# Nanobody substitutions at a Nitrosococcus CheW-like domain

A helical glutamine near the C-terminus marked the site on the target, a CheW-like domain-containing protein from Nitrosococcus. The binder was a 118-residue nanobody. All structures and binding effects described here were inferred by computation, not observed.

Target sequence: MSPDSIAMTSLRRLIGYQVQHQGIPCQIVEVLEEGPVLVLQEIACNRVIQPDQFGKARRWVPQILEIRVRGSSGQLTPGFLDLGVVQFLLP

Starting nanobody: QVQLVESGGGLVQAGGSLRLSCAASGSLDDFLSVGWYRQAPGKERELVAAIIIDDDTTYYADSVKGRFTISRDNAKNTVYLQMNSLKPEDTAVYYCAANDKSYRRAYWGQGTQVTVSS

Backbone model:
């Protein structure tokens, strides 16, 4: 299997896998068939957000990110390649 | 935390050879796979070569087949990329990446520059 032929079943094996996106630790939580698209969630850390002016703590909310696997011409995208998992998916 | 450190990059004339090293701080047997990626200025990062640790199955991008060889040395916890018959088009920063068996994590090195002059 080449990188250009990665199948949906192989992509779904990435669910639960921890990666970095732009230096931020994330977990792959879902794979959408249209695209296909990887859905990443920032891994919440022990970050304590400053209290507001009324003393209530504001929680850090993990960001949800979408990484397209393929571009308009069918090539693997930089966002996907930057996750460093393509070699894991090869047969 | 595993650390990957690339070395062996440099300036070389077209037709020359270089050997890149990716030294892991832990055992290579903790990985499913190790891959070499490259990124040239203004271009997208691409997978160049990969090795599956358990059985030494290898992959090469078409642009490097017959010229590059990936290998490993378990005693040194190091994966190598032997690059022969280098072309100016091979000029890029080369990165190694590894995929952990147990913790399902991907690790990256910081990269090493390879420059091939005409």
């Amino acid at each position: 299997m080449s990188p250009d032929s990665i199948a949906m079943t192989s992509l779904r094996r990435l669910i639960g896998y921890q990666v970095q996106h732009q230096g931020i630790p994330c977990q792959i939580v879902e794979v959408l068939e249209e695209g296909p698209v990887l859905v990443l969630q920032e891994i919440a850390c022990n970050r304590v957000i400053q209290p507001d002016q009324f003393g209530k703590a504001r929680r850090w909310v993990p960001q949800i990110l979408e990484i397209r696997v393929r571009g308009s011409s069918g090539q693997l995208t930089p966002g996907f390649l930057d996750l460093g998992v393509v070699q894991f998916l090869l047969p | 935390q595993v650390q990957l450190v690339e070395s062996g990059g440099g300036l070389v004339q077209a037709g020359g050879s270089l050997r890149l090293s990716c030294a892991a701080s832990g055992s290579l047997d903790d990985f499913l796979s190790v891959g070499w990626y490259r990124q040239a200025p203004g271009k997208e990062r691409e997978l160049v070569a990969a090795i599956i640790i358990d059985d030494d199955t290898t992959y090469y991008a078409d642009s490097v087949k017959g010229r590059f060889t990936i290998s490993r040395d378990n005693a040194k916890n190091t994966v190598y990329l032997q690059m022969n018959s280098l072309k100016p088009e091979d000029t890029a920063v080369y990165y190694c990446a590894a995929n952990d068996k147990s913790y399902r994590r991907a690790y990256w090195g910081q990269g090493t520059q390879v420059t091939v002059s005409s």

Numbering is sequential along each chain and follows no antibody scheme. The glutamine, target Q87, initially lay among binder S33, Y37, A50, A97 and N99, while CDR3 ran alongside the target strand bearing Y17 and Q18. Each round modified the baseline, meaning the best design up to that point, and was judged against it.

## Round 1: R104I

Isoleucine replaced CDR3 residue R104, which packed against target Y17, hydrogen-bonded to the I15 backbone and paired backbones with Q18. The variant was predicted to bind less readily and was set aside. It could not be placed reliably; a β-branched side chain may fit poorly beside this strand.

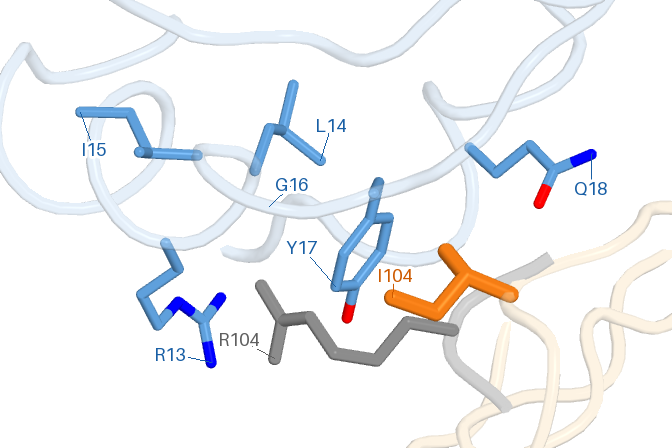
R104I near target R13 to Q18, with the old side chain gray, the new one orange and target residues blue. Dashes in these pictures mark polar contacts in a single prediction; a bond that most other predictions lack is treated as absent in the text.

## Round 2: N99P + R105T + A106V

In CDR3, N99 hydrogen-bonded to target Q87 and the backbones of G84 and F88, R105 contacted target Y17 and Q18, and A106 paired backbones with Q18. Carrying all three substitutions, the binder was greatly improved in predicted binding and became the baseline.

P99 rested against target Y17 and F88, and V106 kept the pairing while reaching target G84. T105 only grazed the strand, and binder W108 lost its hold on target D82. Added nonpolar packing plausibly outweighed the lost hydrogen bonds, although no substitution could be credited alone.

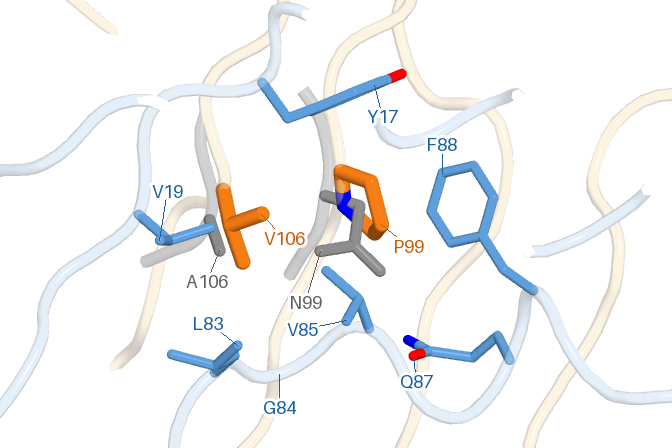
N99P and A106V among target Y17, V19, G84, Q87 and F88.

## Round 3: L32K + Y59A + R104P

Binder L32 (CDR1) lay against target F88, Y59 (CDR2) against target L90, and R104 along target R13 and I15 to Q18. Predicted affinity for the triple variant fell sharply, and the baseline stood. No dependable complex emerged. Proline lacks the amide hydrogen used in strand pairing and alanine offers little packing surface, but the individual effects were not separated.

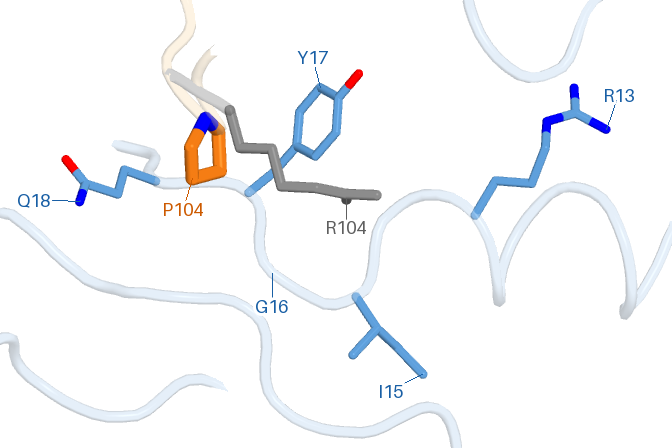
R104P beside target R13 and I15 to Q18.

## Round 4: G35R + Y59F + R104K

G35 in CDR1 lightly brushed target Q87, while binder Y59 met target L90 and R104 lined the target strand. For this variant, modelled binding strength shrank greatly, and it was dropped. Its placement was uncertain. Two substitutions were conservative, making crowding by arginine at position 35 a plausible but unproven cause.

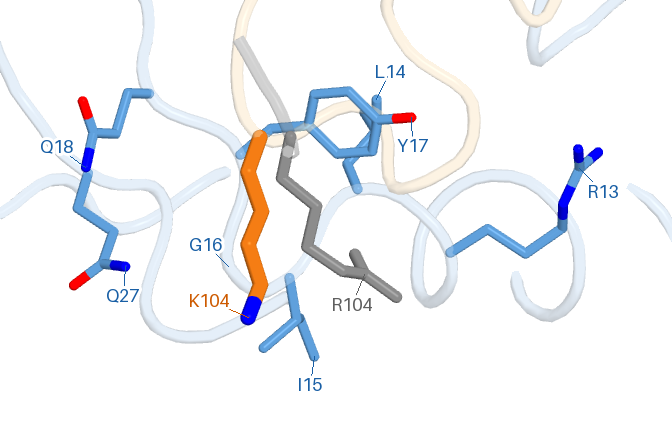
R104K, with the variant laid onto the baseline's pose, near target R13 to Q18 and Q27.

## Round 5: A97G

A97, at the base of CDR3, hydrogen-bonded through its backbone to target Q87. The computed verdict on glycine was a large loss, so alanine stayed. G97 scarcely reached Q87, and hydrogen bonds from binder Y37 and V106 to the backbones of target V86 and Q18, respectively, disappeared. Glycine's flexibility may have loosened the surrounding interface.

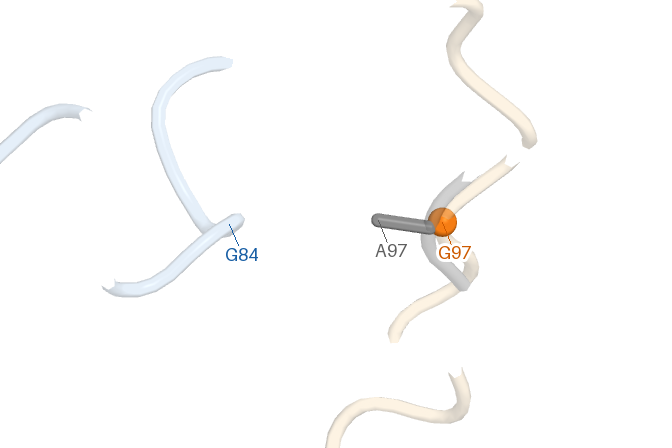
A97G next to target G84.

## Round 6: S33G + Y59R + D100P

Binder S33 (CDR1) sat against target Q87 and Y59 against target L90, and the backbone of D100 (CDR3) hydrogen-bonded to target Y17. The predicted interaction suffered severely, and the substitutions were discarded. No credible bound arrangement was found. Glycine and proline could have altered the loops, and arginine put charge beside a leucine; any of these might have contributed.

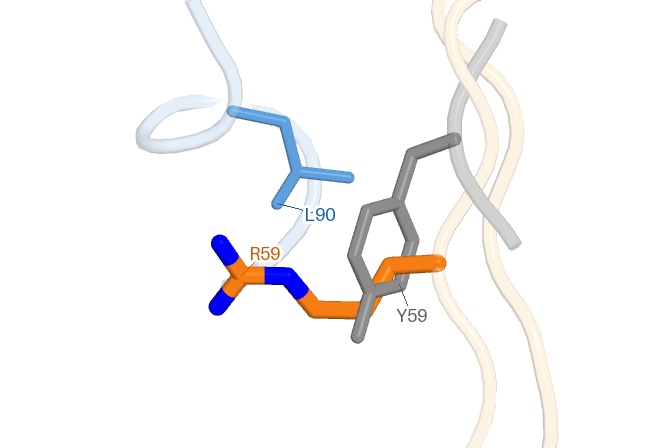
Y59R beside target L90.

## Round 7: V34A

V34 in CDR1 made only glancing contact with target Q87. With alanine there, the binder was expected to engage the target less readily, and valine was retained. A34 was equally marginal to Q87, so contacts did not explain the result. Valine may support the loop from within the nanobody.

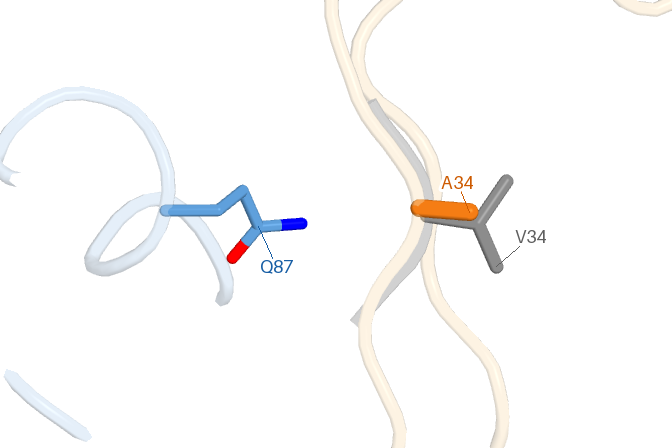
V34A near target Q87.

## Round 8: Y59W

Tryptophan replaced binder Y59, whose ring leaned on target L90. Relative to the baseline, the variant was impaired in modelled binding and was not kept. W59 still met L90, leaving no obvious cause, though the larger ring may have fitted less comfortably.

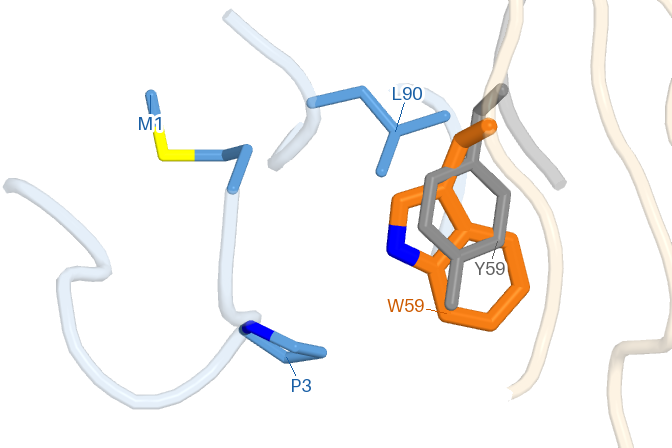
Y59W with target M1, P3 and L90.

## Round 9: G35L

Leucine added a side chain at binder G35, which just reached target Q87. Predicted affinity went down steeply, and glycine remained. The variant had no well-defined position on the target. Glycine probably leaves room for the helix around Q87, an interpretation that also fits the variant containing G35R.

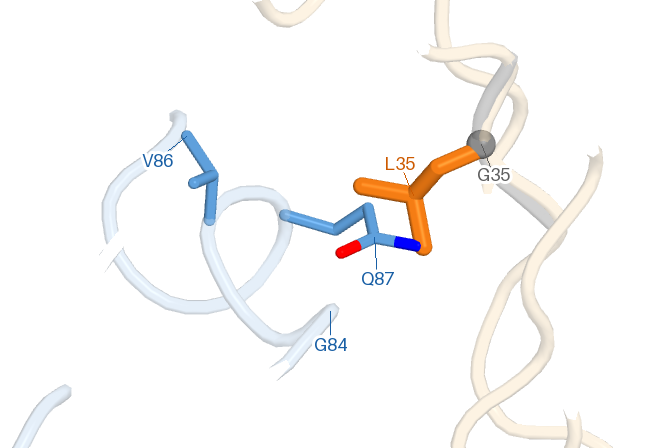
G35L, superimposed on the baseline's pose, with target G84, V86 and Q87.

## Round 10: T105E

T105 in CDR3 skimmed target Y17 and Q18. With glutamate in its place, computed binding strength shrank markedly, and the baseline was unchanged. The complex could not be modelled with confidence. A carboxylate may be costly to desolvate here, or unwelcome near a target with net negative charge.

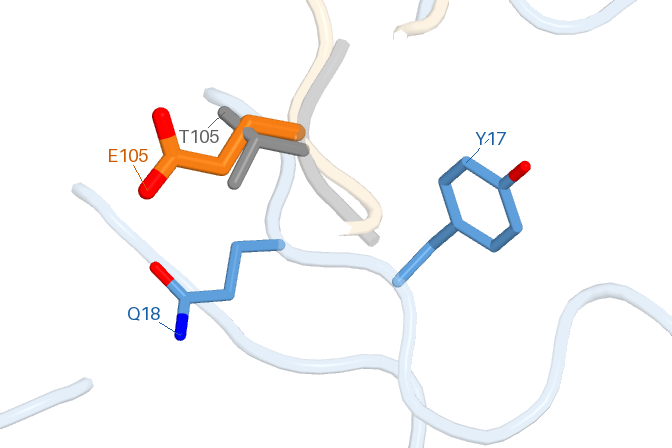
T105E alongside target Y17 and Q18.

## Round 11: Y103R

Arginine replaced CDR3 residue Y103, which had no persistent contact with the target. The prediction was a large gain, and the variant became the baseline. R103 likewise found no steady partner, but binder T105 now packed against target Q18 and V106 against target V19. The effect therefore seemed indirect, perhaps arising from better loop seating or long-range electrostatic attraction.

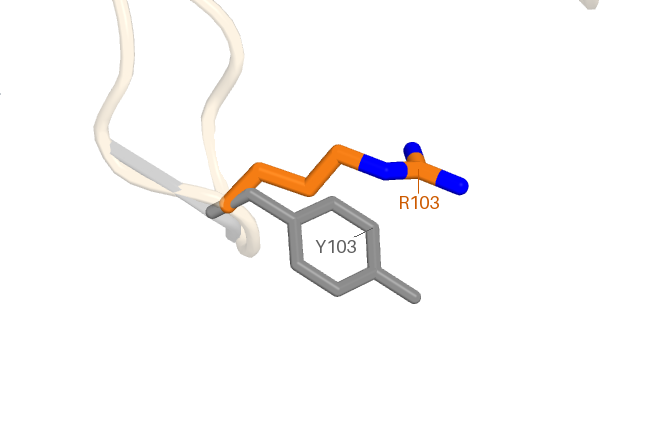
Y103R, with no target residue close enough to be drawn.

## Round 12: L32I

Binder L32, which rested on target F88, was exchanged for its isomer. The modelled interaction was essentially unaffected, and the substitution was not adopted. I32 touched target Y17 as well as F88, suggesting that extra hydrophobic contact here was worth little.

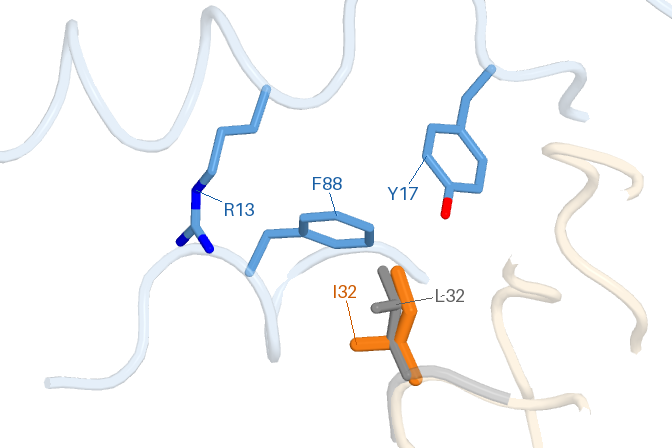
L32I near target R13, Y17 and F88.

## Round 13: R104H

Binder R104 still contacted target Y17 and the backbones of I15 and Q18. With histidine, the binder was predicted to bind about as before, and arginine stayed. H104 lost the I15 hydrogen bond but preserved the Y17 packing and Q18 pairing. That bond thus appeared dispensable; unlike isoleucine, both arginine and histidine offer a flat group that may suit the tyrosine.

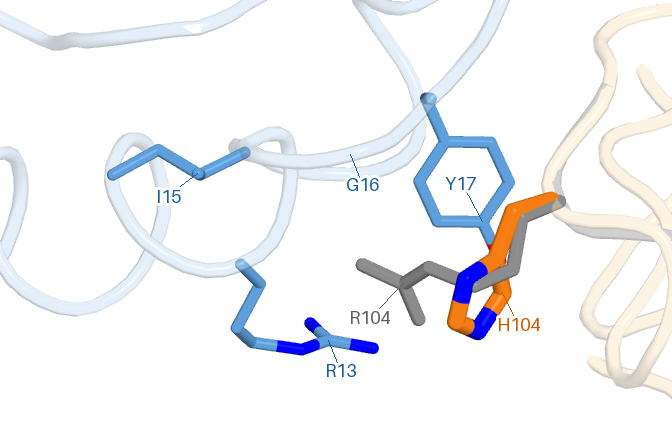
R104H beside target R13, I15, G16 and Y17.

## Round 14: S33L + G35L + A50D

Binder S33 packed against target Q87, G35 grazed it, and A50 (CDR2) lightly touched target Q87 and L90. Carrying these substitutions, the binder was heavily impaired in predicted binding and was abandoned. Its docking was unresolved. G35L alone had produced a large loss earlier, so added harm from bulk at position 33 or charge at position 50 could not be established.

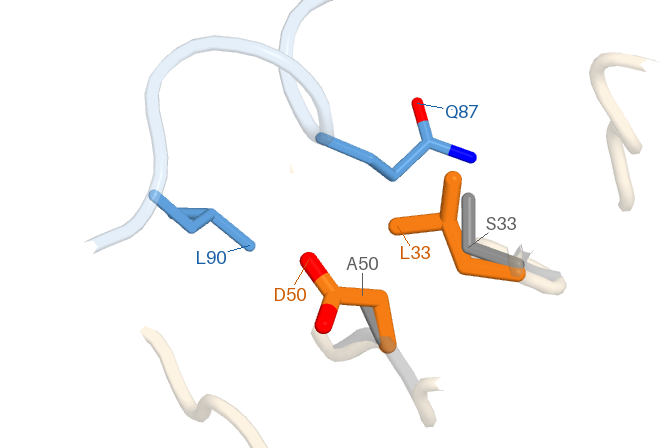
S33L and A50D, overlaid on the baseline's pose, with target Q87 and L90.

## Round 15: L32N

Polar asparagine replaced binder L32 against target F88. Predicted affinity went up, and the variant became the baseline. N32 kept the F88 contact, while binder L47 lost its packing with target L90 and binder D100 its backbone hydrogen bond to target Y17. These changes did not account for the gain; a partly exposed position may simply favor a polar residue.

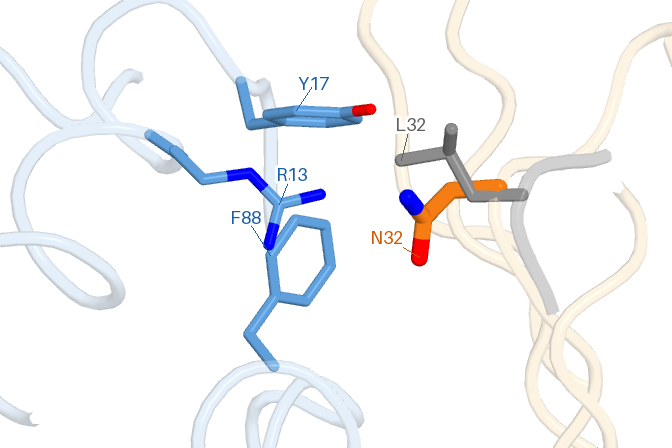
L32N with target R13, Y17 and F88.

## Round 16: A97L

In this baseline, binder A97 was in faint contact with target G84 and Q87. For the leucine variant, expected binding strength shrank drastically, and alanine was kept. L97 pressed on G84, and binder Y37 traded a hydrogen bond to the target V85 backbone for one to G84. Binder N32 and L47 lost their packing against target F88 and Q87, respectively. The extra bulk probably shifted the binder against the helix.

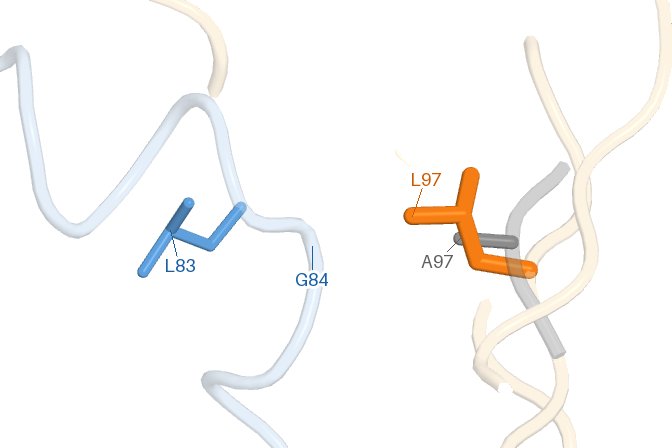
A97L next to target L83 and G84.

## Round 17: T105S

Serine removed a methyl group from binder T105, which lay against target Q18. The computed result was no appreciable change, and threonine remained. S105 only brushed target Y17 and Q18, implying that the methyl's packing contributed little.

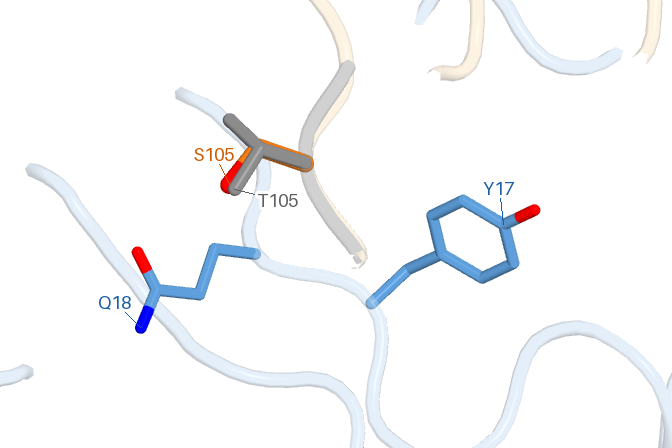
T105S alongside target Y17 and Q18.

## L32N + N99P + Y103R + R105T + A106V

The best design combined the substitutions from rounds 2, 11 and 15. It was predicted to bind far better than the starting nanobody, with a confidently modelled interface.

Final nanobody: QVQLVESGGGLVQAGGSLRLSCAASGSLDDFNSVGWYRQAPGKERELVAAIIIDDDTTYYADSVKGRFTISRDNAKNTVYLQMNSLKPEDTAVYYCAAPDKSRRTVYWGQGTQVTVSS

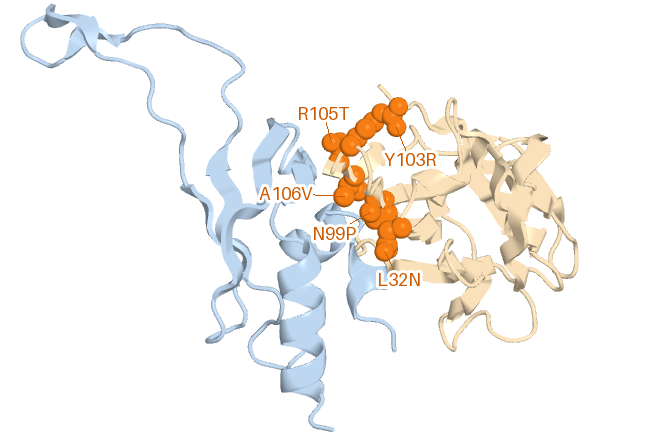
The final complex, with the target pale blue, the binder pale orange and side chains that differ from the start as orange spheres.

## What the predictions favored

At the target helix, the predictions favored small binder residues around Q87: serine at 33 as a hydrogen-bond partner, glycine at 35, and alanine at 97, where both glycine and leucine fared much worse. Framework Y37 hydrogen-bonded to target Q87 and the V85 and V86 backbones. Binder L47 and W108 supplied hydrophobic packing, E44 met target P78, and R45 formed a salt bridge with target D82. These framework positions were never varied.

At the target strand, the favored CDR3 paired its backbone with Q18 through positions 104 and 106, with arginine or histidine at 104 against target Y17. Proline at 99 covered target Y17 and F88, and valine at 106 met target V19 and G84, although these two were introduced only jointly with T105. Position 105 accepted threonine or serine. Elsewhere on the binder, the predictions preferred arginine at 103, asparagine at 32 beside target F88, and tyrosine at 59 beside target L90.

They argued against bulk at binder positions 35 and 97, trimming V34 or A97, tryptophan at 59, isoleucine at 104 and glutamate at 105.